# A nanobody against an Oceanospirillales HPt domain, substitution by substitution

The starting design is a 118-residue nanobody that sits across a mostly helical surface of an HPt domain-containing protein from Oceanospirillales.

Target: MLNMEMLRDFFGDEGEIREVLAQFVETTDSDIQQLEQAIEERDIGQIAELAHRIKGASQVIGAADLVRAVGELEADARTHDDHCFDELYAALAETYRHVSEEIQSL

Starting nanobody: QVQLVETGGGLVQAGGSLRLSCATSGFTYDIYIVGWYRQAPGKERELVASIRIGGRLKYADSVKGRFTISRDNAKNTISLEMNSLKPDDTAVYYCNIIRIGDYWSNNWGQGTQVTVSS

Backbone model:
Amino acid sequence: MLNMEMLRDFFGDEGEIREVLAQFVETTDSDIQQLEQAIEERDIGQIAELAHRIKGASQVIGAADLVRAVGELEADARTHDDHCFDELYAALAETYRHVSEEIQSL
Amino acid sequence: QVQLVETGGGLVQAGGSLRLSCATSGFTYDIYIVGWYRQAPGKERELVASIRIGGRLKYADSVKGRFTISRDNAKNTISLEMNSLKPDDTAVYYCNIIRIGDYWSNNWGQGTQVTVSS
């Protein structure tokens, strides 16, 4: 799930990578919690904003599966069609759980 | 949105010096990782110098002792002083800023050509 070659190129050695990934987990844990609440409240603007934030952070660390999962949620939030927030959030949350576990094993 | 503009490239004889500058705009209070990369024709882009989290400096082995990266937060600039230039330093040099914090992004400038003649 993580692109370690990219991480070494931009961030440096394992210690520096761990610092960046720790910051990623801290901010994304918070954003995921707020996203879940925004979905419960059906706050479409906040859903789009939080998905966009998570996508940006996922792109910076090269977590391609996360970029894809959260990108689908962001795109859904910006459409005028019936929304699939619960299904798309569940896929995002599962993907994030896997990425989080990979980060912890480093 | 962070926007980056590189200046200071040009043609210089071997042994000479250049100073590259990268003006930044759209500044925030977020944490930044800043660097200079270069790409010669037919080669992959490579790190030249960076200032990383905690202020730690990293230089490519090929430039250690000759190049110095610095940042001036008051002027919103990142600089690369290049001394004892060699023909092998010929490349397009790119400024890079990775924003980390409330909002994350990886930003590149357009590049500036450095040509070192023998």

The structures and binding outcomes here are computational estimates, and none has been measured. Numbering is sequential along each chain, not an antibody scheme.

The target's F10 meets the binder's Y37, I98, N106 and W108, while the neighboring F11 meets the binder's I33, R52 and I98. From CDR3, W104 lies against target V20, Q23, F24, A57 and V60, and D102 and Y103 reach target R53. In CDR2, R52 and R56 form salt bridges with target E16, and R56 also pairs with target E19.

Each variant alters the running best, initially this design, and its substitutions carry forward only if it improves on that.

## CDR2 and the CDR3 loop

The first variant combines R to L at position 52, S to M at position 105 and N to Y at position 106. R52 contacts target F11 and E16, S105 grazes target V60, and N106 rests on target F10. Predicted affinity decreases. L52 keeps F11 but loses the salt bridge, M105 still only brushes V60, and Y106 spreads over target M6, F10, Q59 and V60. Losing a charged group beside E16 is a plausible cost, though this variant cannot separate the substitutions.

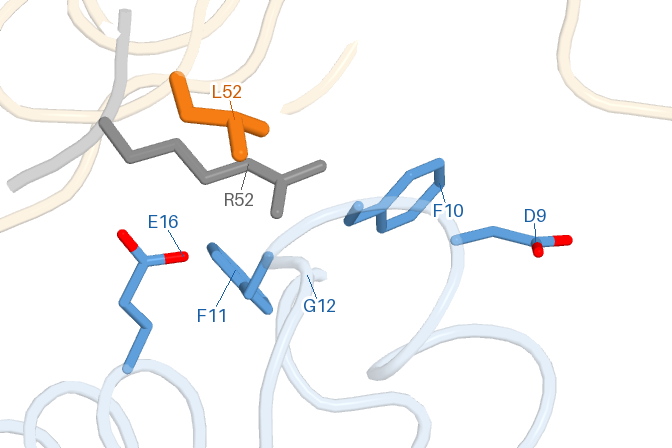
R to L at position 52, with the old side chain gray, the new one orange, and target D9, F10, F11, G12 and E16 blue. Dashes in these pictures mark polar contacts in a single prediction; the description keeps to bonds found in a majority of the models.

S to P at position 105 replaces the serine that skims target V60. This is computed to be strongly unfavorable, and no reliable bound arrangement emerges. With so little contact to lose, the likely cause is proline's restriction of the loop backbone.

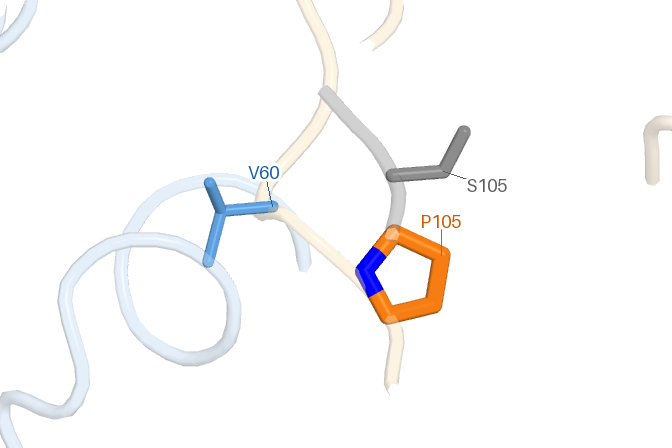
S to P at position 105, overlaid on the earlier pose near target V60.

D to W at position 102 changes a residue whose backbone hydrogen-bonds to target R53. Predicted affinity is essentially unchanged. The tryptophan hardly reaches R53, so its extra surface probably goes unused.

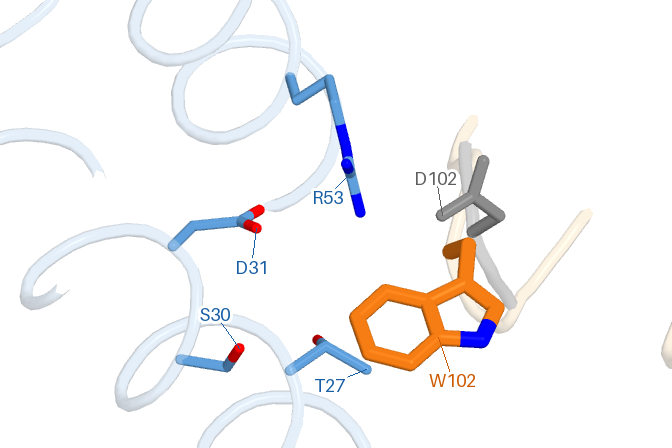
D to W at position 102, with target T27, S30, D31 and R53.

Next come N to G at position 96, I to P at position 98 and Y to R at position 103. N96 lightly touches target F10, I98 lies against target F10 and F11, and Y103 leans on target R53. The variant is predicted to bind far more weakly and cannot be placed with confidence. Glycine and proline could disturb the base of CDR3, and arginine could repel R53, but their effects are entangled.

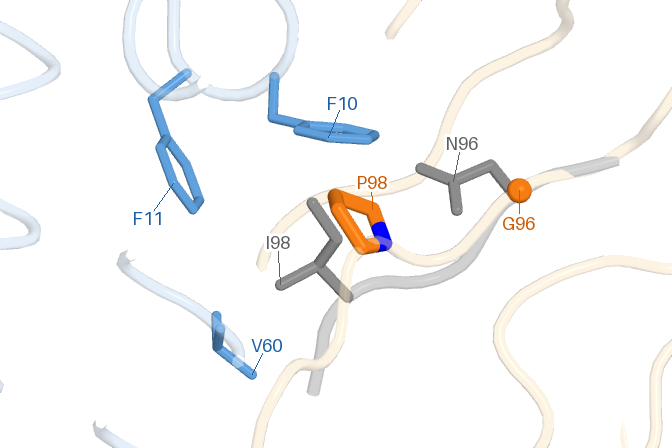
I to P at position 98 and N to G at position 96, overlaid on the earlier pose with target F10, F11 and V60.

W to S at position 104 swaps the ring that meets target V20, Q23, F24, A57 and V60 for a small polar group. Predicted affinity decreases sharply, leaving no dependable pose. Serine presumably leaves this largely hydrophobic pocket unfilled.

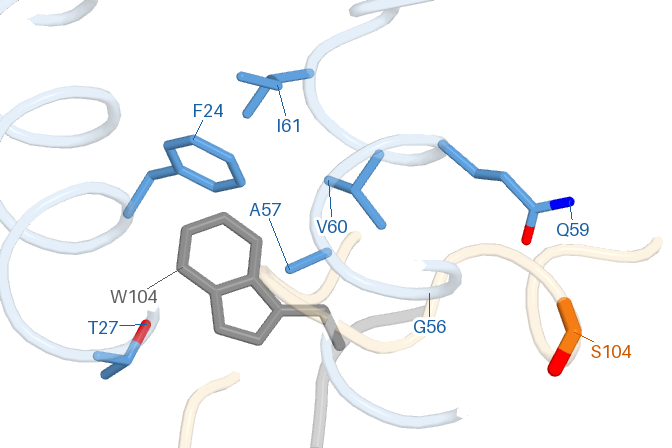
W to S at position 104, overlaid on the earlier pose with target F24, T27, G56, A57, Q59, V60 and I61.

## Around target R53 and F24

Y to H at position 103 puts a smaller ring where tyrosine rests against target R53. The change is computed to be about neutral. Histidine makes no consistent target contact, which suggests that the packing against R53 contributes little.

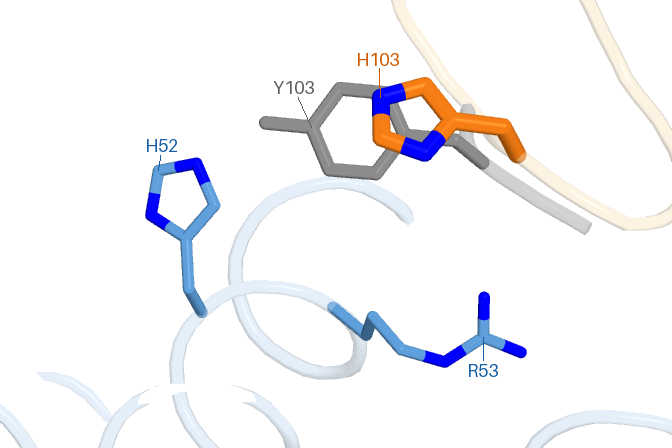
Y to H at position 103, with target H52 and R53.

Y to F at position 103 removes only the hydroxyl from that same ring beside target R53. Predicted binding stays about level. Phenylalanine keeps the contact, so the hydroxyl appears dispensable.

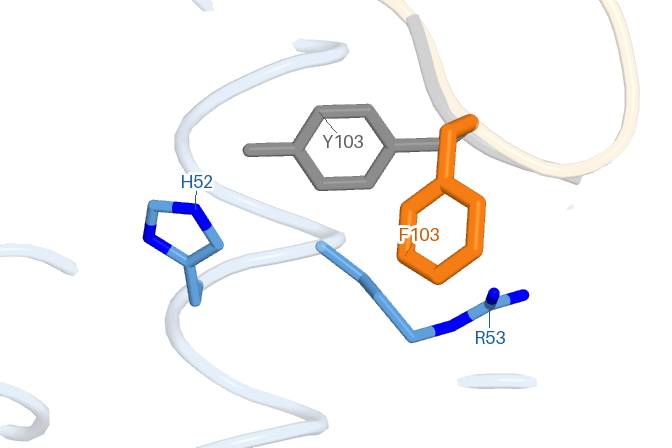
Y to F at position 103, beside target H52 and R53.

Another variant joins Y to F at position 103 with N to L at position 96 and I to K at position 98. The original residues touch target R53, F10 (lightly) and the F10 and F11 pair, respectively. The combination is far inferior by the score, and its placement is uncertain. Since F103 alone is tolerated, suspicion falls on the other substitutions, especially the lysine, whose charge would sit against nonpolar rings.

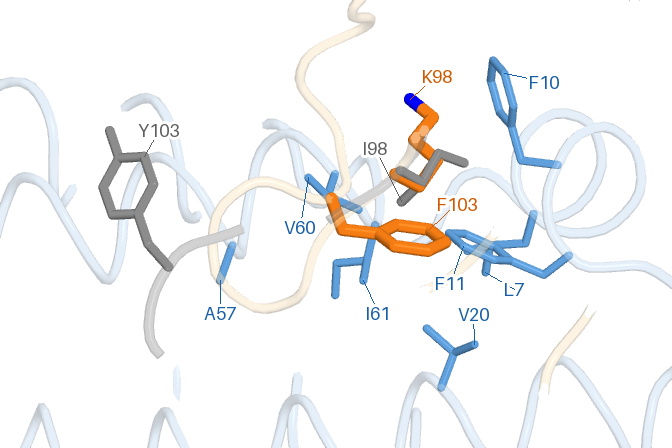
Y to F at position 103 and I to K at position 98, overlaid on the earlier pose with target residues including F10, F11, V20 and V60.

W to Y at position 104 offers a different aromatic to the pocket around target V20, F24 and V60. This is predicted to weaken binding greatly, and the model finds no trustworthy pose. Aromatic character alone seems insufficient: tyrosine is smaller, differently shaped and tipped with a hydroxyl.

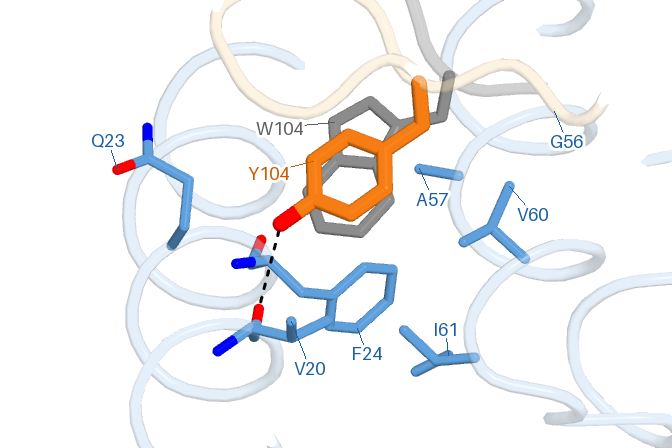
W to Y at position 104, with target V20, Q23, F24, G56, A57, V60 and I61.

Y to D at position 103 places a negative charge where the ring meets target R53. Predicted affinity decreases steeply. A salt bridge might seem possible, but no convincing complex results. Lost contact does not explain this, because histidine also gives up R53. Perhaps the loop needs a ring here to hold its shape.

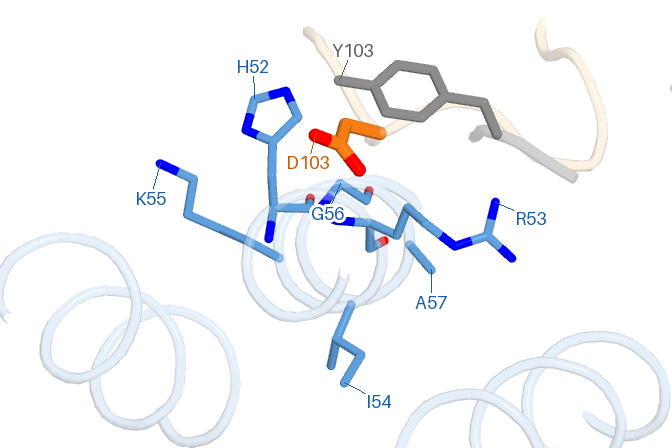
Y to D at position 103, overlaid on the earlier pose with target H52 through A57.

W to I at position 104 trades the ring lying among target V20, F24 and V60 for a branched aliphatic chain. It is computed to be highly unfavorable, with no well-defined binding mode. Taken with serine and tyrosine, this suggests that the pocket needs tryptophan's broad, flat surface.

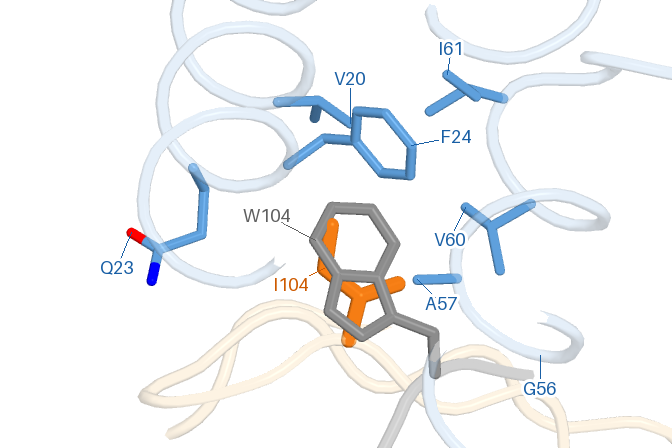
W to I at position 104, with target V20, Q23, F24, G56, A57, V60 and I61.

## Around target F10 and F11

N to Y at position 106 now appears alone, replacing the asparagine on target F10. Predicted affinity hardly moves. Y106 adds target M6, Q59 and V60, and binder I100 gains target F11, but binder Y37 loses F10, so gains and losses may cancel. The first variant's decline therefore more likely involves position 52 or 105.

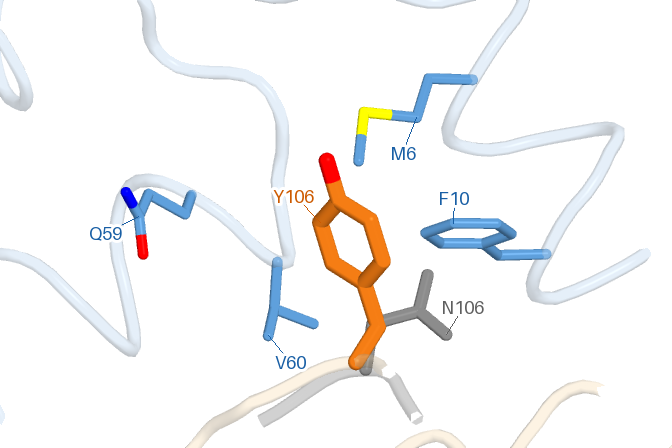
N to Y at position 106, with target M6, F10, Q59 and V60.

I to D at position 33, I to P at position 98 and N to I at position 106 come together. I33 touches target F11, N106 touches target F10, and I98 touches both. This variant is predicted to bind much more weakly, and its pose is unresolved. A charge beside F11 and a proline at the base of CDR3 are both plausible causes, though neither is isolated.

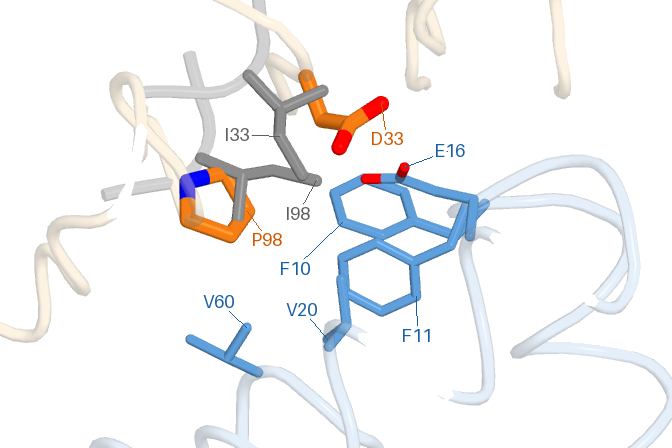
I to P at position 98 and I to D at position 33, with target F10, F11, E16, V20 and V60.

The next set is I to F at position 100, D to T at position 102 and S to K at position 105. I100 contacts target V20 and Q23, the D102 backbone bonds to target R53, and S105 skims target V60. By the score, it roughly ties the running best. F100 keeps V20 and exchanges Q23 for target F11, T102 rests against R53, and K105 stays peripheral. These positions appear to tolerate some variety.

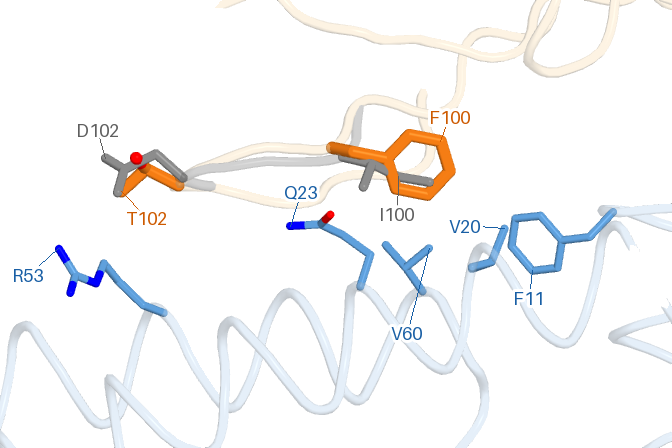
I to F at position 100 and D to T at position 102, with target F11, V20, Q23, R53 and V60.

N to Y at position 96 enlarges a residue that just reaches target F10. The computed effect is negligible. Y96 does settle against F10, while binder I100 shifts from target Q23 to F11, but the added packing apparently brings no net benefit.

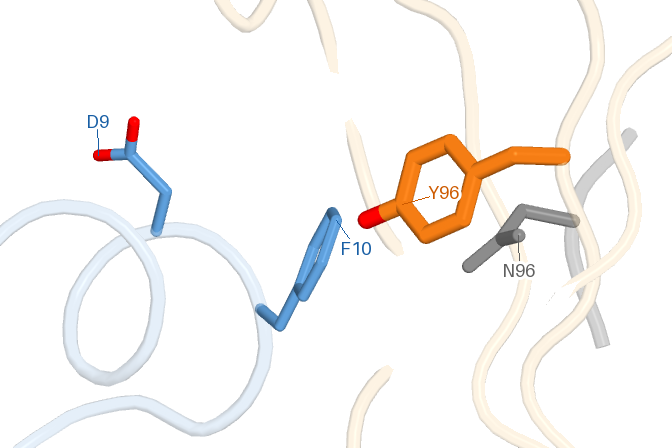
N to Y at position 96, with target D9 and F10.

I to A at position 33, I to V at position 98 and G to Y at position 101 form another variant. Both isoleucines contact target F11, I98 also meets target F10, and G101 grazes target T27. Together they are predicted to weaken binding. A33 loses steady contact, V98 retains both phenylalanines, and Y101 reaches target Q23. Elsewhere in the binder, Y32 gains F11, I100 loses Q23, and Y103 leaves target R53. Alanine may be too short, or replacing glycine may reshape the loop.

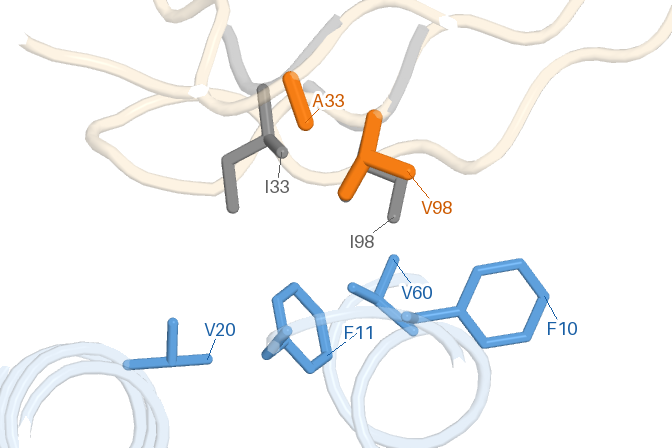
I to V at position 98 and I to A at position 33, with target F10, F11, V20 and V60.

## The target stretch from D9 to E16

R to K at position 52 keeps the charge of a residue that lies on target F11 and pairs with target E16. Predicted affinity increases, making this the running best. K52 hydrogen-bonds to the backbone of target D9 and F10 and fits against target F11, G12 and E16. The salt bridge is absent in this model, so the gain may come from lysine's compact amino group reaching the backbone carbonyls, an interaction leucine cannot offer.

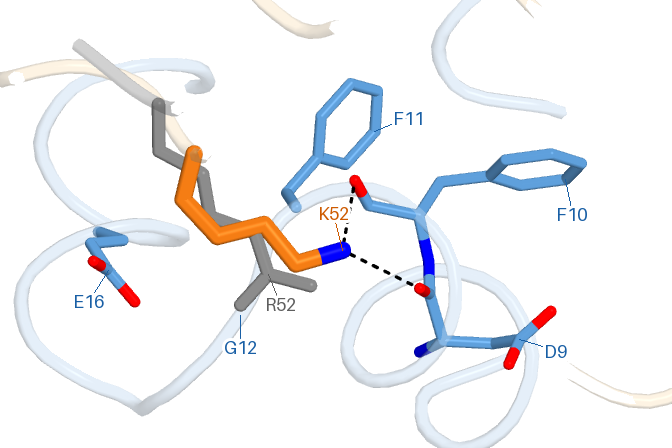
R to K at position 52, with target D9, F10, F11, G12 and E16.

With K52 retained, a variant adds I to V at position 33, G to D at position 54 and I to V at position 98. I33 contacts target F11, G54 has no consistent partner, and I98 contacts target F10 and F11. It is predicted to bind more tightly and becomes the running best.

V33 now meets F10, V98 adds target V60, and binder Y32 lies against target F11 and E16, hydrogen-bonding to the latter. Binder Y37 loses a hydrogen bond to the target D9 backbone, and K52 loses those to D9 and F10. D54 has no steady contact either. The shorter side chains may let the surfaces settle together differently, but no single substitution can take the credit, and V98 also appears in the unfavorable variant with A33 and Y101.

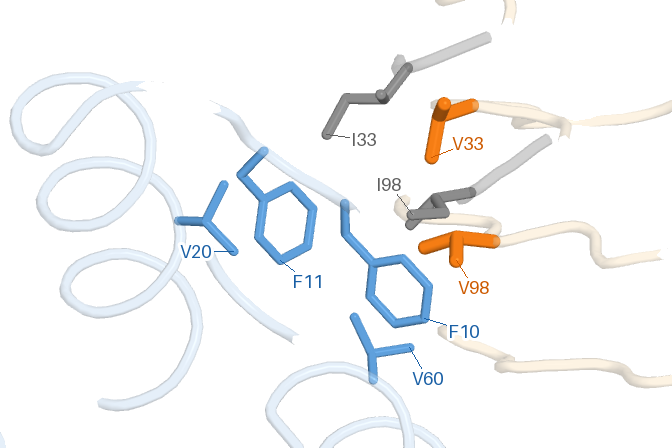
I to V at positions 98 and 33, with target F10, F11, V20 and V60.

## The interface as a whole

The best design overall carries V33, K52, D54 and V98. It is far superior to the start by the score, and its interface is predicted with confidence.

Final nanobody: QVQLVETGGGLVQAGGSLRLSCATSGFTYDIYVVGWYRQAPGKERELVASIKIDGRLKYADSVKGRFTISRDNAKNTISLEMNSLKPDDTAVYYCNIVRIGDYWSNNWGQGTQVTVSS

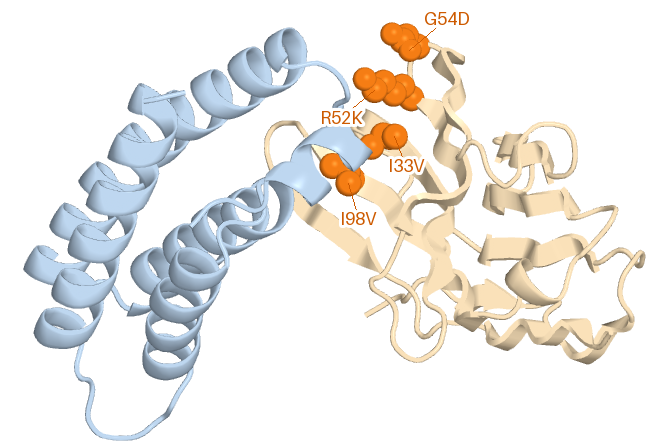
The final complex, with the target pale blue, the binder pale orange and the side chains that differ from the start as orange spheres.

The predictions favor tryptophan at binder position 104, in the pocket lined by target V20, Q23, F24, A57 and V60. They also favor hydrophobic cover over target F10 and F11, supplied here by valines at 33 and 98 with support from Y32, Y37, I100 and W108. At position 52, lysine is preferred: in the final model it bonds to the target F11 backbone and joins binder R56 in salt bridges to target E16. Position 103 accepts tyrosine, phenylalanine or histidine, while larger aromatics at 96, 102 or 106 bring no predicted gain.

The predictions argue against smaller residues at 104, proline at 105 and aspartate at 103. On the less direct evidence of combined substitutions, they also disfavor proline or lysine at 98, aspartate or alanine at 33, and leucine at 52.